Fitting a nanobody to a bacterial plasmid maintenance system killer protein

A surface that mixes hydrocarbon with charged and polar groups poses a double problem: a binder must cover the greasy parts while compensating any polar group that it deprives of water. The site considered here, a stretch of helices and loops on a bacterial plasmid maintenance system killer protein, was such a surface, and the binder was a nanobody. All structures and outcomes were computed, and none was measured.

Target sequence: MIQSFADKRTQELYSKGESKKLPSDVASRAARKLEYVNLATQLEDLKVPPGNRLHPLSGKRQGQHAISINDQWRICFRFEDGDAYDVEICDYH

Starting nanobody: QLQLVESGGGLVQAGGSMRLSCAASRNVEIIFSGWHRQAPGKQRELVAKISDTSTSYADSVKGRFTISRDNTKNTVYLQMNSLKVEDTAVYYCAALVKDELGPYWGQGTQVTVSS

Predicted structure:
Amino acid sequence: MIQSFADKRTQELYSKGESKKLPSDVASRAARKLEYVNLATQLEDLKVPPGNRLHPLSGKRQGQHAISINDQWRICFRFEDGDAYDVEICDYH
Amino acid sequence: QLQLVESGGGLVQAGGSMRLSCAASRNVEIIFSGWHRQAPGKQRELVAKISDTSTSYADSVKGRFTISRDNTKNTVYLQMNSLKVEDTAVYYCAALVKDELGPYWGQGTQVTVSS
Repeated sequence: MIQSFADKRTQELYSKGESKKLPSDVASRAARKLEYVNLATQLEDLKVPPGNRLHPLSGKRQGQHAISINDQWRICFRFEDGDAYDVEICDYH
Repeated sequence: QLQLVESGGGLVQAGGSMRLSCAASRNVEIIFSGWHRQAPGKQRELVAKISDTSTSYADSVKGRFTISRDNTKNTVYLQMNSLKVEDTAVYYCAALVKDELGPYWGQGTQVTVSS
């Protein structure tokens, strides 16, 4: 289950289902993808659907994983024992 | 066009029990499902989740709530025992369906626990 968020924008989107701090299509898709992270029982569950493009992160985010929202945005998180931590909506930059 | 329909909510005394049901409107392969709740002035929280291989619970409900499902009826259940006033909330089921963009959500069912 999601246990923590890394920023206030992601927490507000999760609790309200919408955000004015994101493009409306990004906010809608992110809200749906956050529930994949929430319901997953193990990291491999997030490989489905394939559009998630589940992958590990490196550098400053080593130990984290991401799933795609679109070509420009992703959800970053740490996943341990069925729980997700430091969940954050990020751009690819 | 999939609808999830919750039922079984209502008023119950503290210490009592209640069983919620969540039925899918058509025959689908549900990969994951779960129950969320939202109390007045609080954030929505996932309290229980189920897959083919495992169940998991929030700490606040462990030992009191049991999630189960019946694939022949496309229905997910939440058995709630030893209910407390703080369990008062609107309860929502959610499901991820194979090869669909989900999740799908029910409209919610009110559970009220009186002292």

Residues were numbered sequentially along each chain, without an antibody numbering scheme. Each step introduced substitutions into the parent, meaning the best nanobody so far.

The first step combined Ala58Trp in the binding loop CDR2 with Leu96Phe in CDR3. Ala58 had grazed target Met1, while Leu96 had rested against target Tyr36 and Leu39. With both applied, binding was predicted to strengthen, and the variant became the parent. Trp58 covered target Met1 and Gln3, and Phe96 added target Glu35 to the leucine's contacts. Greater buried surface may have helped, though neither substitution could be credited alone.

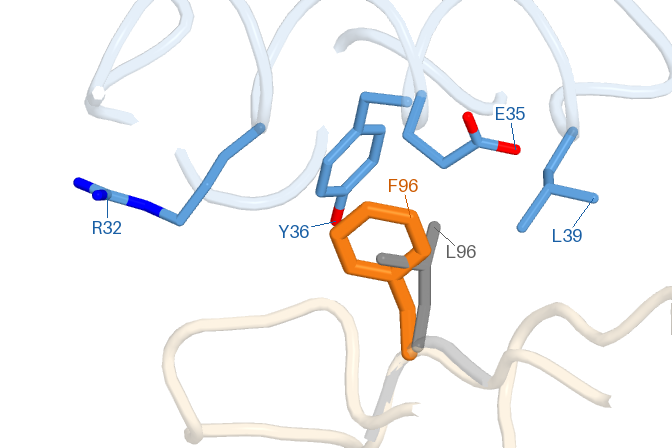
Leu96Phe beside target Arg32, Glu35, Tyr36 and Leu39, with the old side chain gray, the new one orange and target residues blue. Here and below, any dashes link polar atoms that lie close in one sampled model; some don't hold up in repeat predictions, and the text doesn't count them.

The second step paired Phe32Val in CDR1 with Ser54Lys in CDR2. Phe32 had leaned on target Asp45, and Ser54 had just reached target Thr41. Computed affinity improved over the parent, and both were carried forward. Val32 met target Tyr36 and Leu39 as well as Asp45, while Lys54 stayed peripheral. Binder Ser51 gained a hydrogen bond to target Asp45, although binder Trp58 lost target Gln3. The compact valine plausibly settled closer to the hydrophobic patch than the ring could.

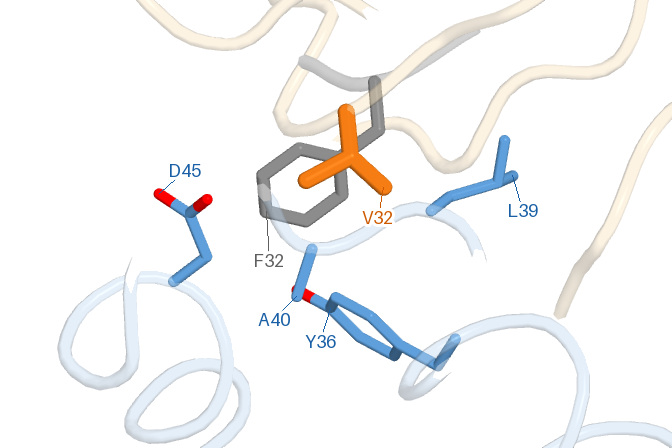
Phe32Val with target Tyr36, Leu39, Ala40 and Asp45.

Next came Ser51Asn in CDR2 and Gly102Met in CDR3. Ser51 had hydrogen-bonded to target Thr41 and Asp45, and Gly102 had skimmed target Arg32. Binding was expected to fall steeply, so the parent stayed. No reliable arrangement of the complex emerged. Either larger side chain might have crowded the interface, but their effects could not be separated.

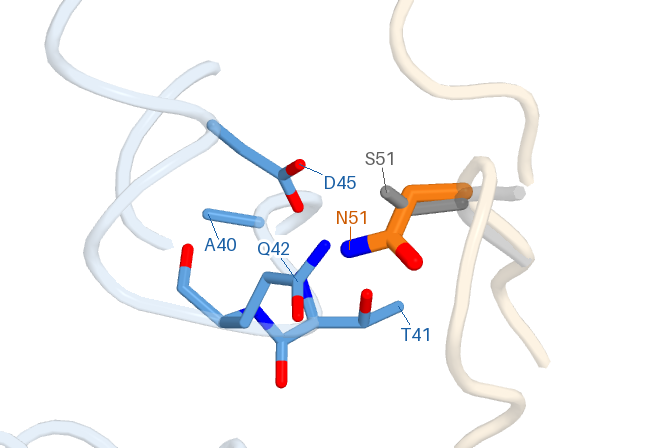
Ser51Asn overlaid on the parent's pose, with target Ala40, Thr41, Gln42 and Asp45.

Val32His replaced the valine lying against target Tyr36, Leu39 and Asp45. Association was predicted to weaken greatly, and the substitution was dropped. Histidine reached the same residues, but binder Ser51 lost its hydrogen bond to target Thr41, and binder Lys49 no longer nestled against target Ala40. A larger, polar ring probably suited this partly hydrophobic spot poorly and disturbed its neighbors.

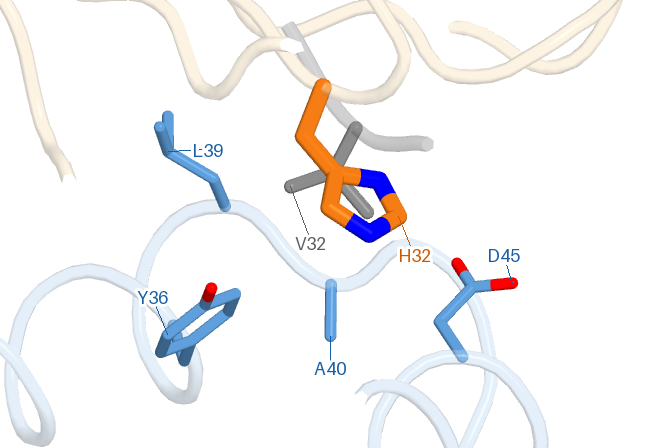
Val32His among target Tyr36, Leu39, Ala40 and Asp45.

Asp52Asn removed a charge from a CDR2 residue in faint contact with target Gln42. In silico, affinity was on par with the parent, which was retained. Asn52 had no steady partner. Binder Thr53 gained a hydrogen bond to target Gln42 while binder Ser51 lost its bond to target Asp45, changes that may have offset each other.

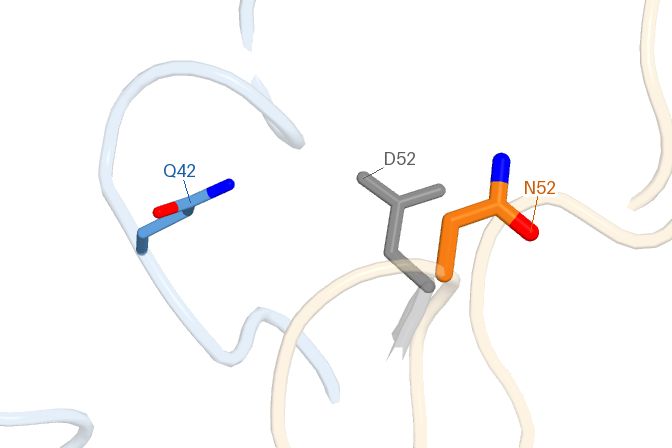
Asp52Asn near target Gln42.

Phe96Glu exchanged the ring touching target Glu35, Tyr36 and Leu39 for a carboxylate. Expected binding fell sharply, and the parent stood. The nanobody could not be placed with confidence. A negative charge would presumably be costly to bury against target Leu39 and would be repelled by target Glu35.

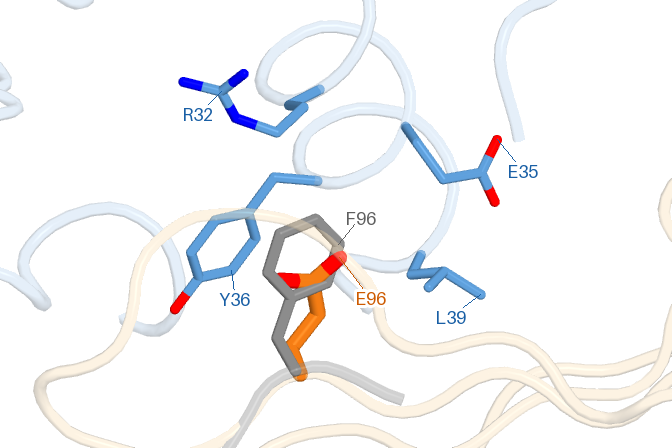
Phe96Glu overlaid on the parent's pose, with target Arg32, Glu35, Tyr36 and Leu39.

Lys49Met and Ser51Tyr were then made together in CDR2. Lys49 had lain along target Met1, Leu39, Ala40 and Thr41 and hydrogen-bonded to the target backbone at Asn38, Ala40 and Gly82. Ser51 had bonded to target Thr41 and Asp45. Binding was predicted to weaken severely, and neither was kept. No dependable complex was obtained. Methionine cannot donate lysine's hydrogen bonds, and tyrosine needs far more room than serine, so either could have been responsible.

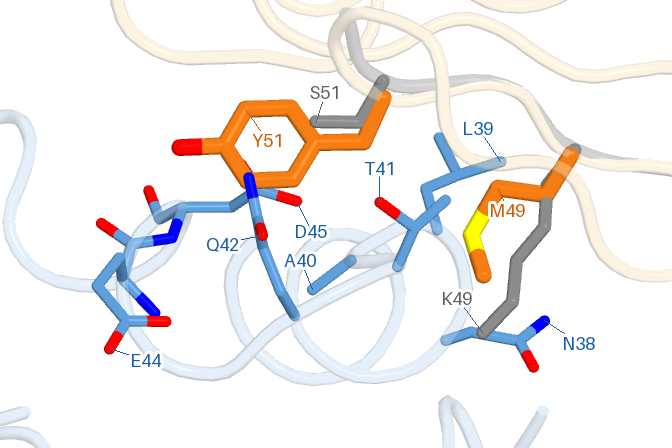
Lys49Met and Ser51Tyr overlaid on the parent's pose, with target residues including Asn38, Leu39, Ala40, Thr41 and Asp45.

The eighth step introduced Ile50Tyr in CDR2 and Ala94Tyr in CDR3, where the old residues had only brushed target Thr41 and Leu39, respectively. Modelled affinity declined far below the parent's, and the pair was discarded. The binding geometry was left uncertain. Bulky rings may have disrupted the interface or the nanobody's own packing.

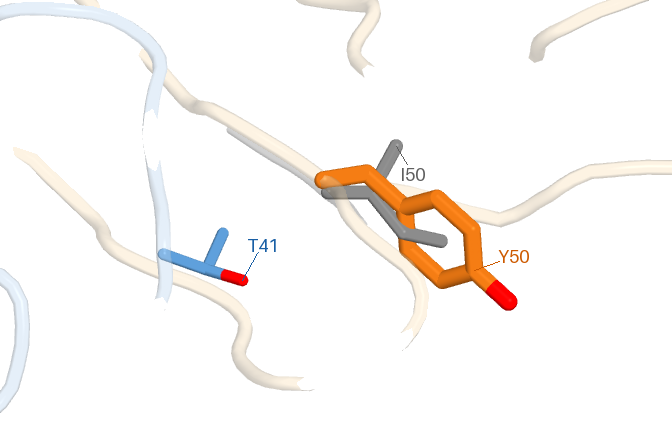
Ile50Tyr overlaid on the parent's pose, near target Thr41.

Lys54Asn and Gly102Trp altered residues in marginal contact with target Thr41 and Arg32, respectively. Binding was expected to fall a long way, and the parent was kept. Yet Asn54 now pressed against target Thr41, and Trp102 against target Arg29 and Arg32. Binder Ser51 lost its bond to target Asp45, but that loss had been tolerated with Asp52Asn, so the contacts did not explain the result.

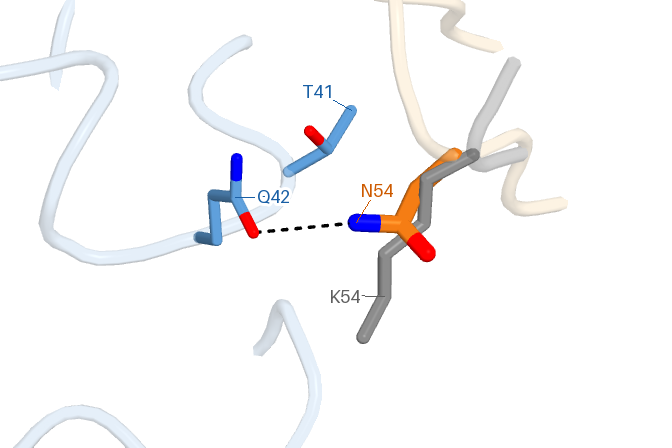
Lys54Asn beside target Thr41 and Gln42.

Phe96Leu restored the starting residue where the ring had met target Glu35, Tyr36 and Leu39. The interaction was predicted to strengthen, and this variant became the parent. Leu96 kept target Tyr36 and Leu39 but gave up Glu35. Binder Ile31, Val32 and His36 gained contacts with target Asp45, Thr41 and Leu39, respectively, while losses included the contact of binder Val32 with target Tyr36 and the bond from binder Ser51 to target Asp45. The smaller side chain probably let the whole face seat better, suggesting that phenylalanine had been a passenger in the first step.

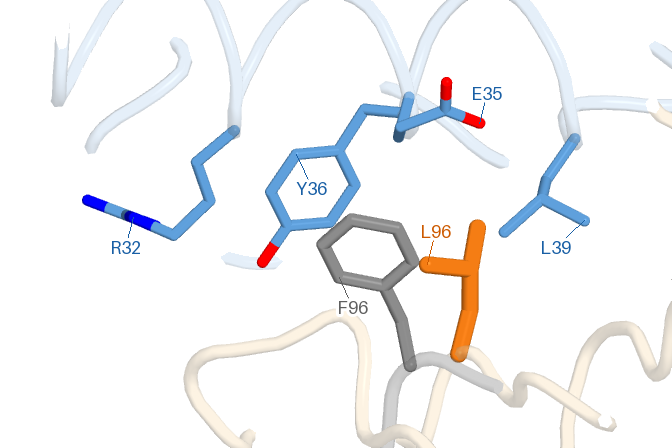
Phe96Leu with target Arg32, Glu35, Tyr36 and Leu39.

Ser51Asn was next combined with Glu100Asp in CDR3. Ser51 had hydrogen-bonded to target Thr41, and Glu100 had lain at the fringe of target Tyr36 and Pro49. Computed affinity dropped far below the parent's, and the pair was rejected. Asn51 kept the bond to target Thr41, and Asp100 made a backbone hydrogen bond with target Tyr36. However, binder Ile31 lost target Asp45, and binder Lys54 lost target Thr41 and Asp81, which suggested that the loops had been displaced.

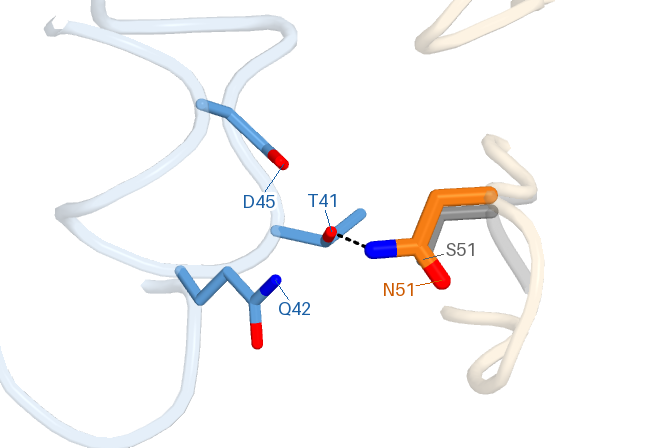
Ser51Asn beside target Thr41, Gln42 and Asp45.

Trp58Thr shortened the side chain covering target Met1 and Gln3. Binding was expected to hold, and the parent remained. Thr58 touched only target Met1, so the ring's reach to Gln3 appeared dispensable.

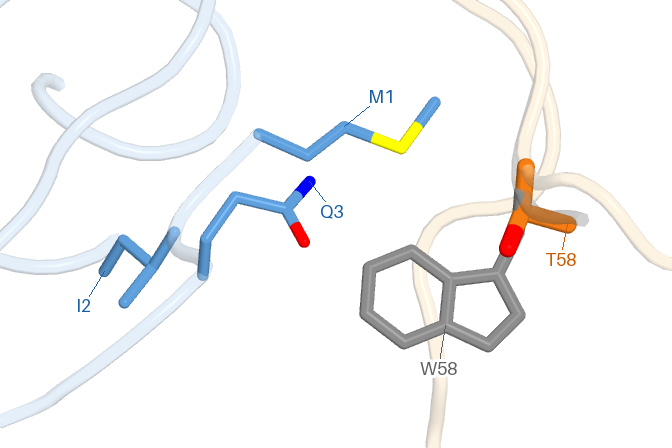
Trp58Thr with target Met1, Ile2 and Gln3.

Leu96Lys placed a positive charge where leucine had contacted target Tyr36 and Leu39. Binding was predicted to weaken drastically, and leucine was retained. No trustworthy placement was found. Since glutamate had also fared badly here, the likelier problem was burial of a charge of either sign against the hydrophobic patch.

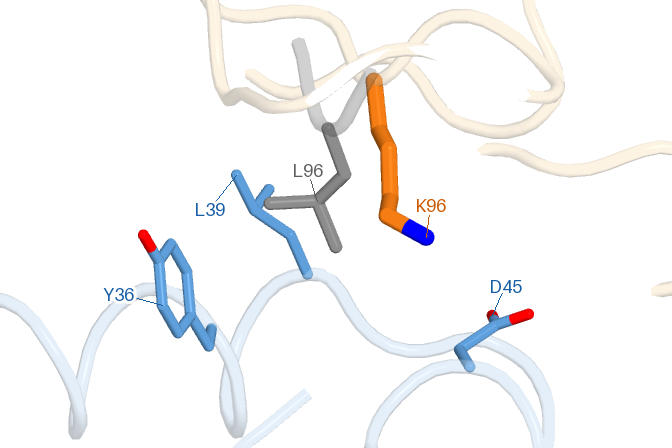
Leu96Lys with target Tyr36, Leu39 and Asp45.

Glu100Asp was then made alone, trimming the side chain that skirted target Tyr36 and Pro49. In silico, affinity roughly matched that of the parent, which stayed in place. Asp100 made the same faint contacts. This pointed to Ser51Asn as the main liability in the eleventh step, perhaps because an amide needed more space than a hydroxyl.

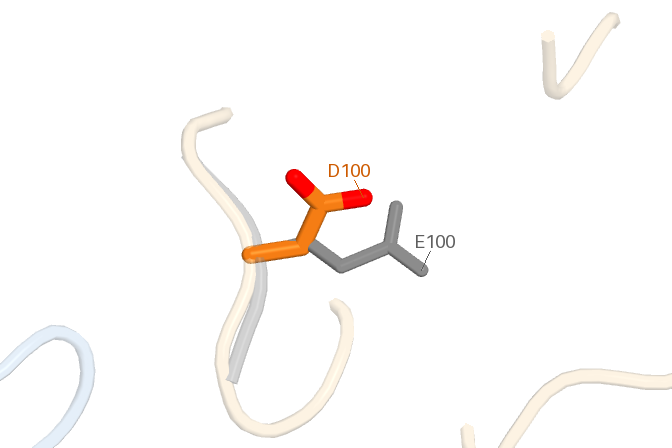
Glu100Asp, with no target residue near enough to be drawn.

Ile31His and Val32Tyr changed adjacent CDR1 residues. Ile31 had touched target Asp45 and Val48, and Val32 had touched target Leu39, Thr41 and Asp45. Expected binding fell heavily, and neither was adopted. His31 kept only target Val48, Tyr32 lost target Thr41, and binder His36 and Leu96 both parted from target Leu39. The rings may have propped the surfaces apart.

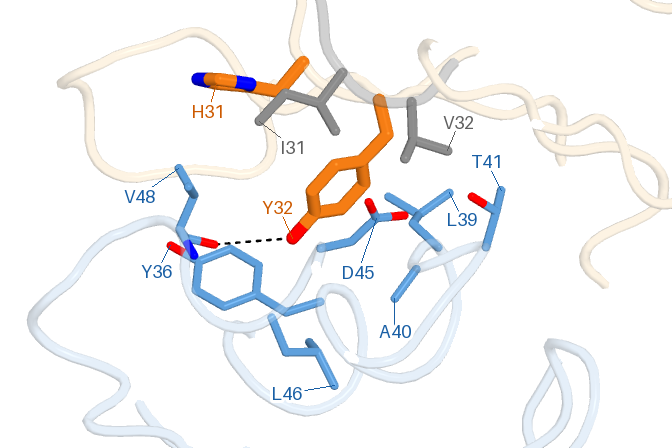
Ile31His and Val32Tyr with target residues including Tyr36, Leu39, Thr41, Asp45 and Val48.

Val32Phe and Trp58Ala brought back two starting residues. Val32 had sat against target Leu39, Thr41 and Asp45, and Trp58 against target Met1 and Gln3. Association was predicted to weaken greatly, and the parent was unchanged. Phe32 reached only target Asp45, Ala58 scarcely met target Met1, and binder His36 again lost target Leu39. The other rings tried at binder position 32 made phenylalanine the likelier cause, although this step did not isolate it.

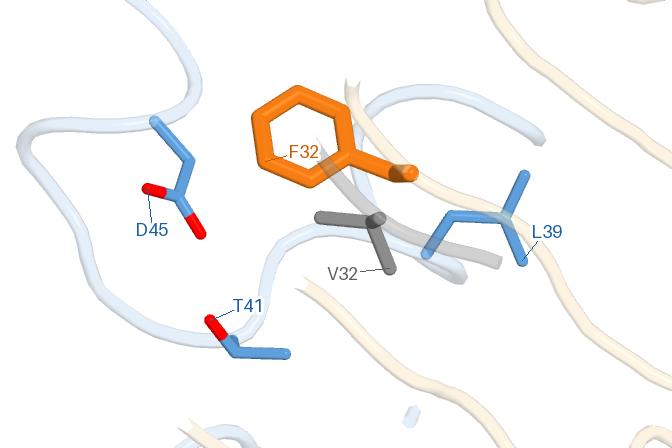
Val32Phe beside target Leu39, Thr41 and Asp45.

Trp58Asn put a small amide in place of the ring on target Met1 and Gln3. Modelled affinity was about level with the parent's, and tryptophan was kept. Asn58 made only glancing contact with target Met1, and binder Lys49 lost its contact with that residue. As with threonine, this edge of the site seemed forgiving.

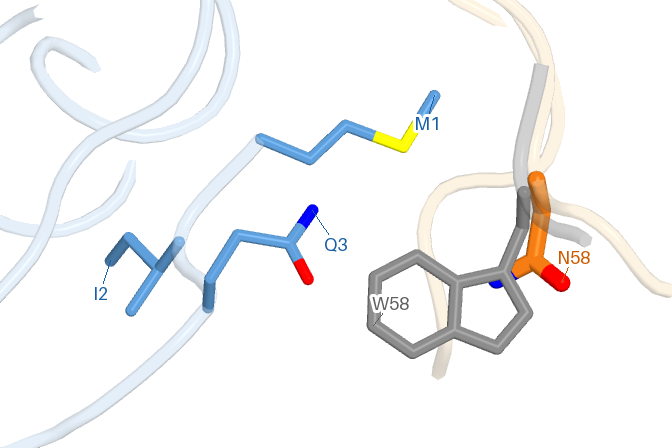
Trp58Asn with target Met1, Ile2 and Gln3.

The best design overall came from the tenth step. It carried Phe32Val, Ser54Lys and Ala58Trp, had a confidently modelled interface, and was predicted to bind far better than the starting nanobody.

Final nanobody: QLQLVESGGGLVQAGGSMRLSCAASRNVEIIVSGWHRQAPGKQRELVAKISDTKTSYWDSVKGRFTISRDNTKNTVYLQMNSLKVEDTAVYYCAALVKDELGPYWGQGTQVTVSS

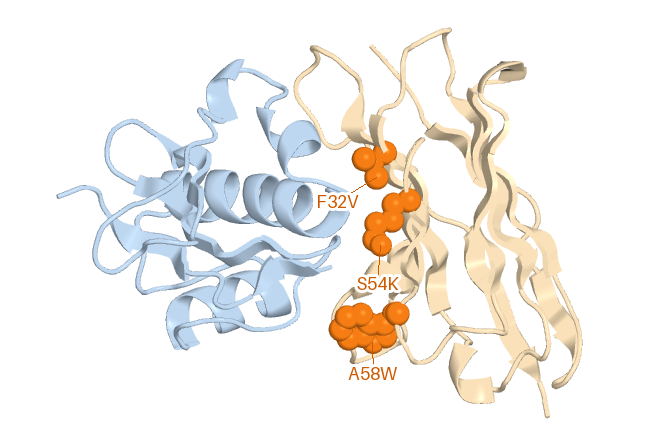
The whole final complex, with the target pale blue, the binder pale orange and side chains that differ from the start as orange spheres.

The predictions favored a binder that fitted closely around target Tyr36, Leu39, Thr41 and Asp45 with modest side chains: valine at binder position 32, leucine at 96, and serine at 51 to hydrogen-bond with target Thr41. Binder Lys49 appeared to anchor the interface through the target backbone, and binder Ile31 covered target Asp45 and Val48, though neither was varied alone. In the final model, binder Lys54 formed a salt bridge with target Asp81, and binder Gly102 made backbone hydrogen bonds with target Arg32 and Tyr36. Binder His36, Leu46, Pro103 and Trp105, all untested, lined the target helix bearing Glu35 and Leu39.

Binder positions 52, 58 and 100 tolerated the polar replacements tried singly. The predictions argued against a charge at 96, a ring at 32 and anything larger than serine at 51, and, less certainly because those substitutions came in pairs, against bulk at 50, 94 or 102. On the whole they favored compact aliphatic groups at the center of the site, with the surrounding hydrogen bonds left uncrowded.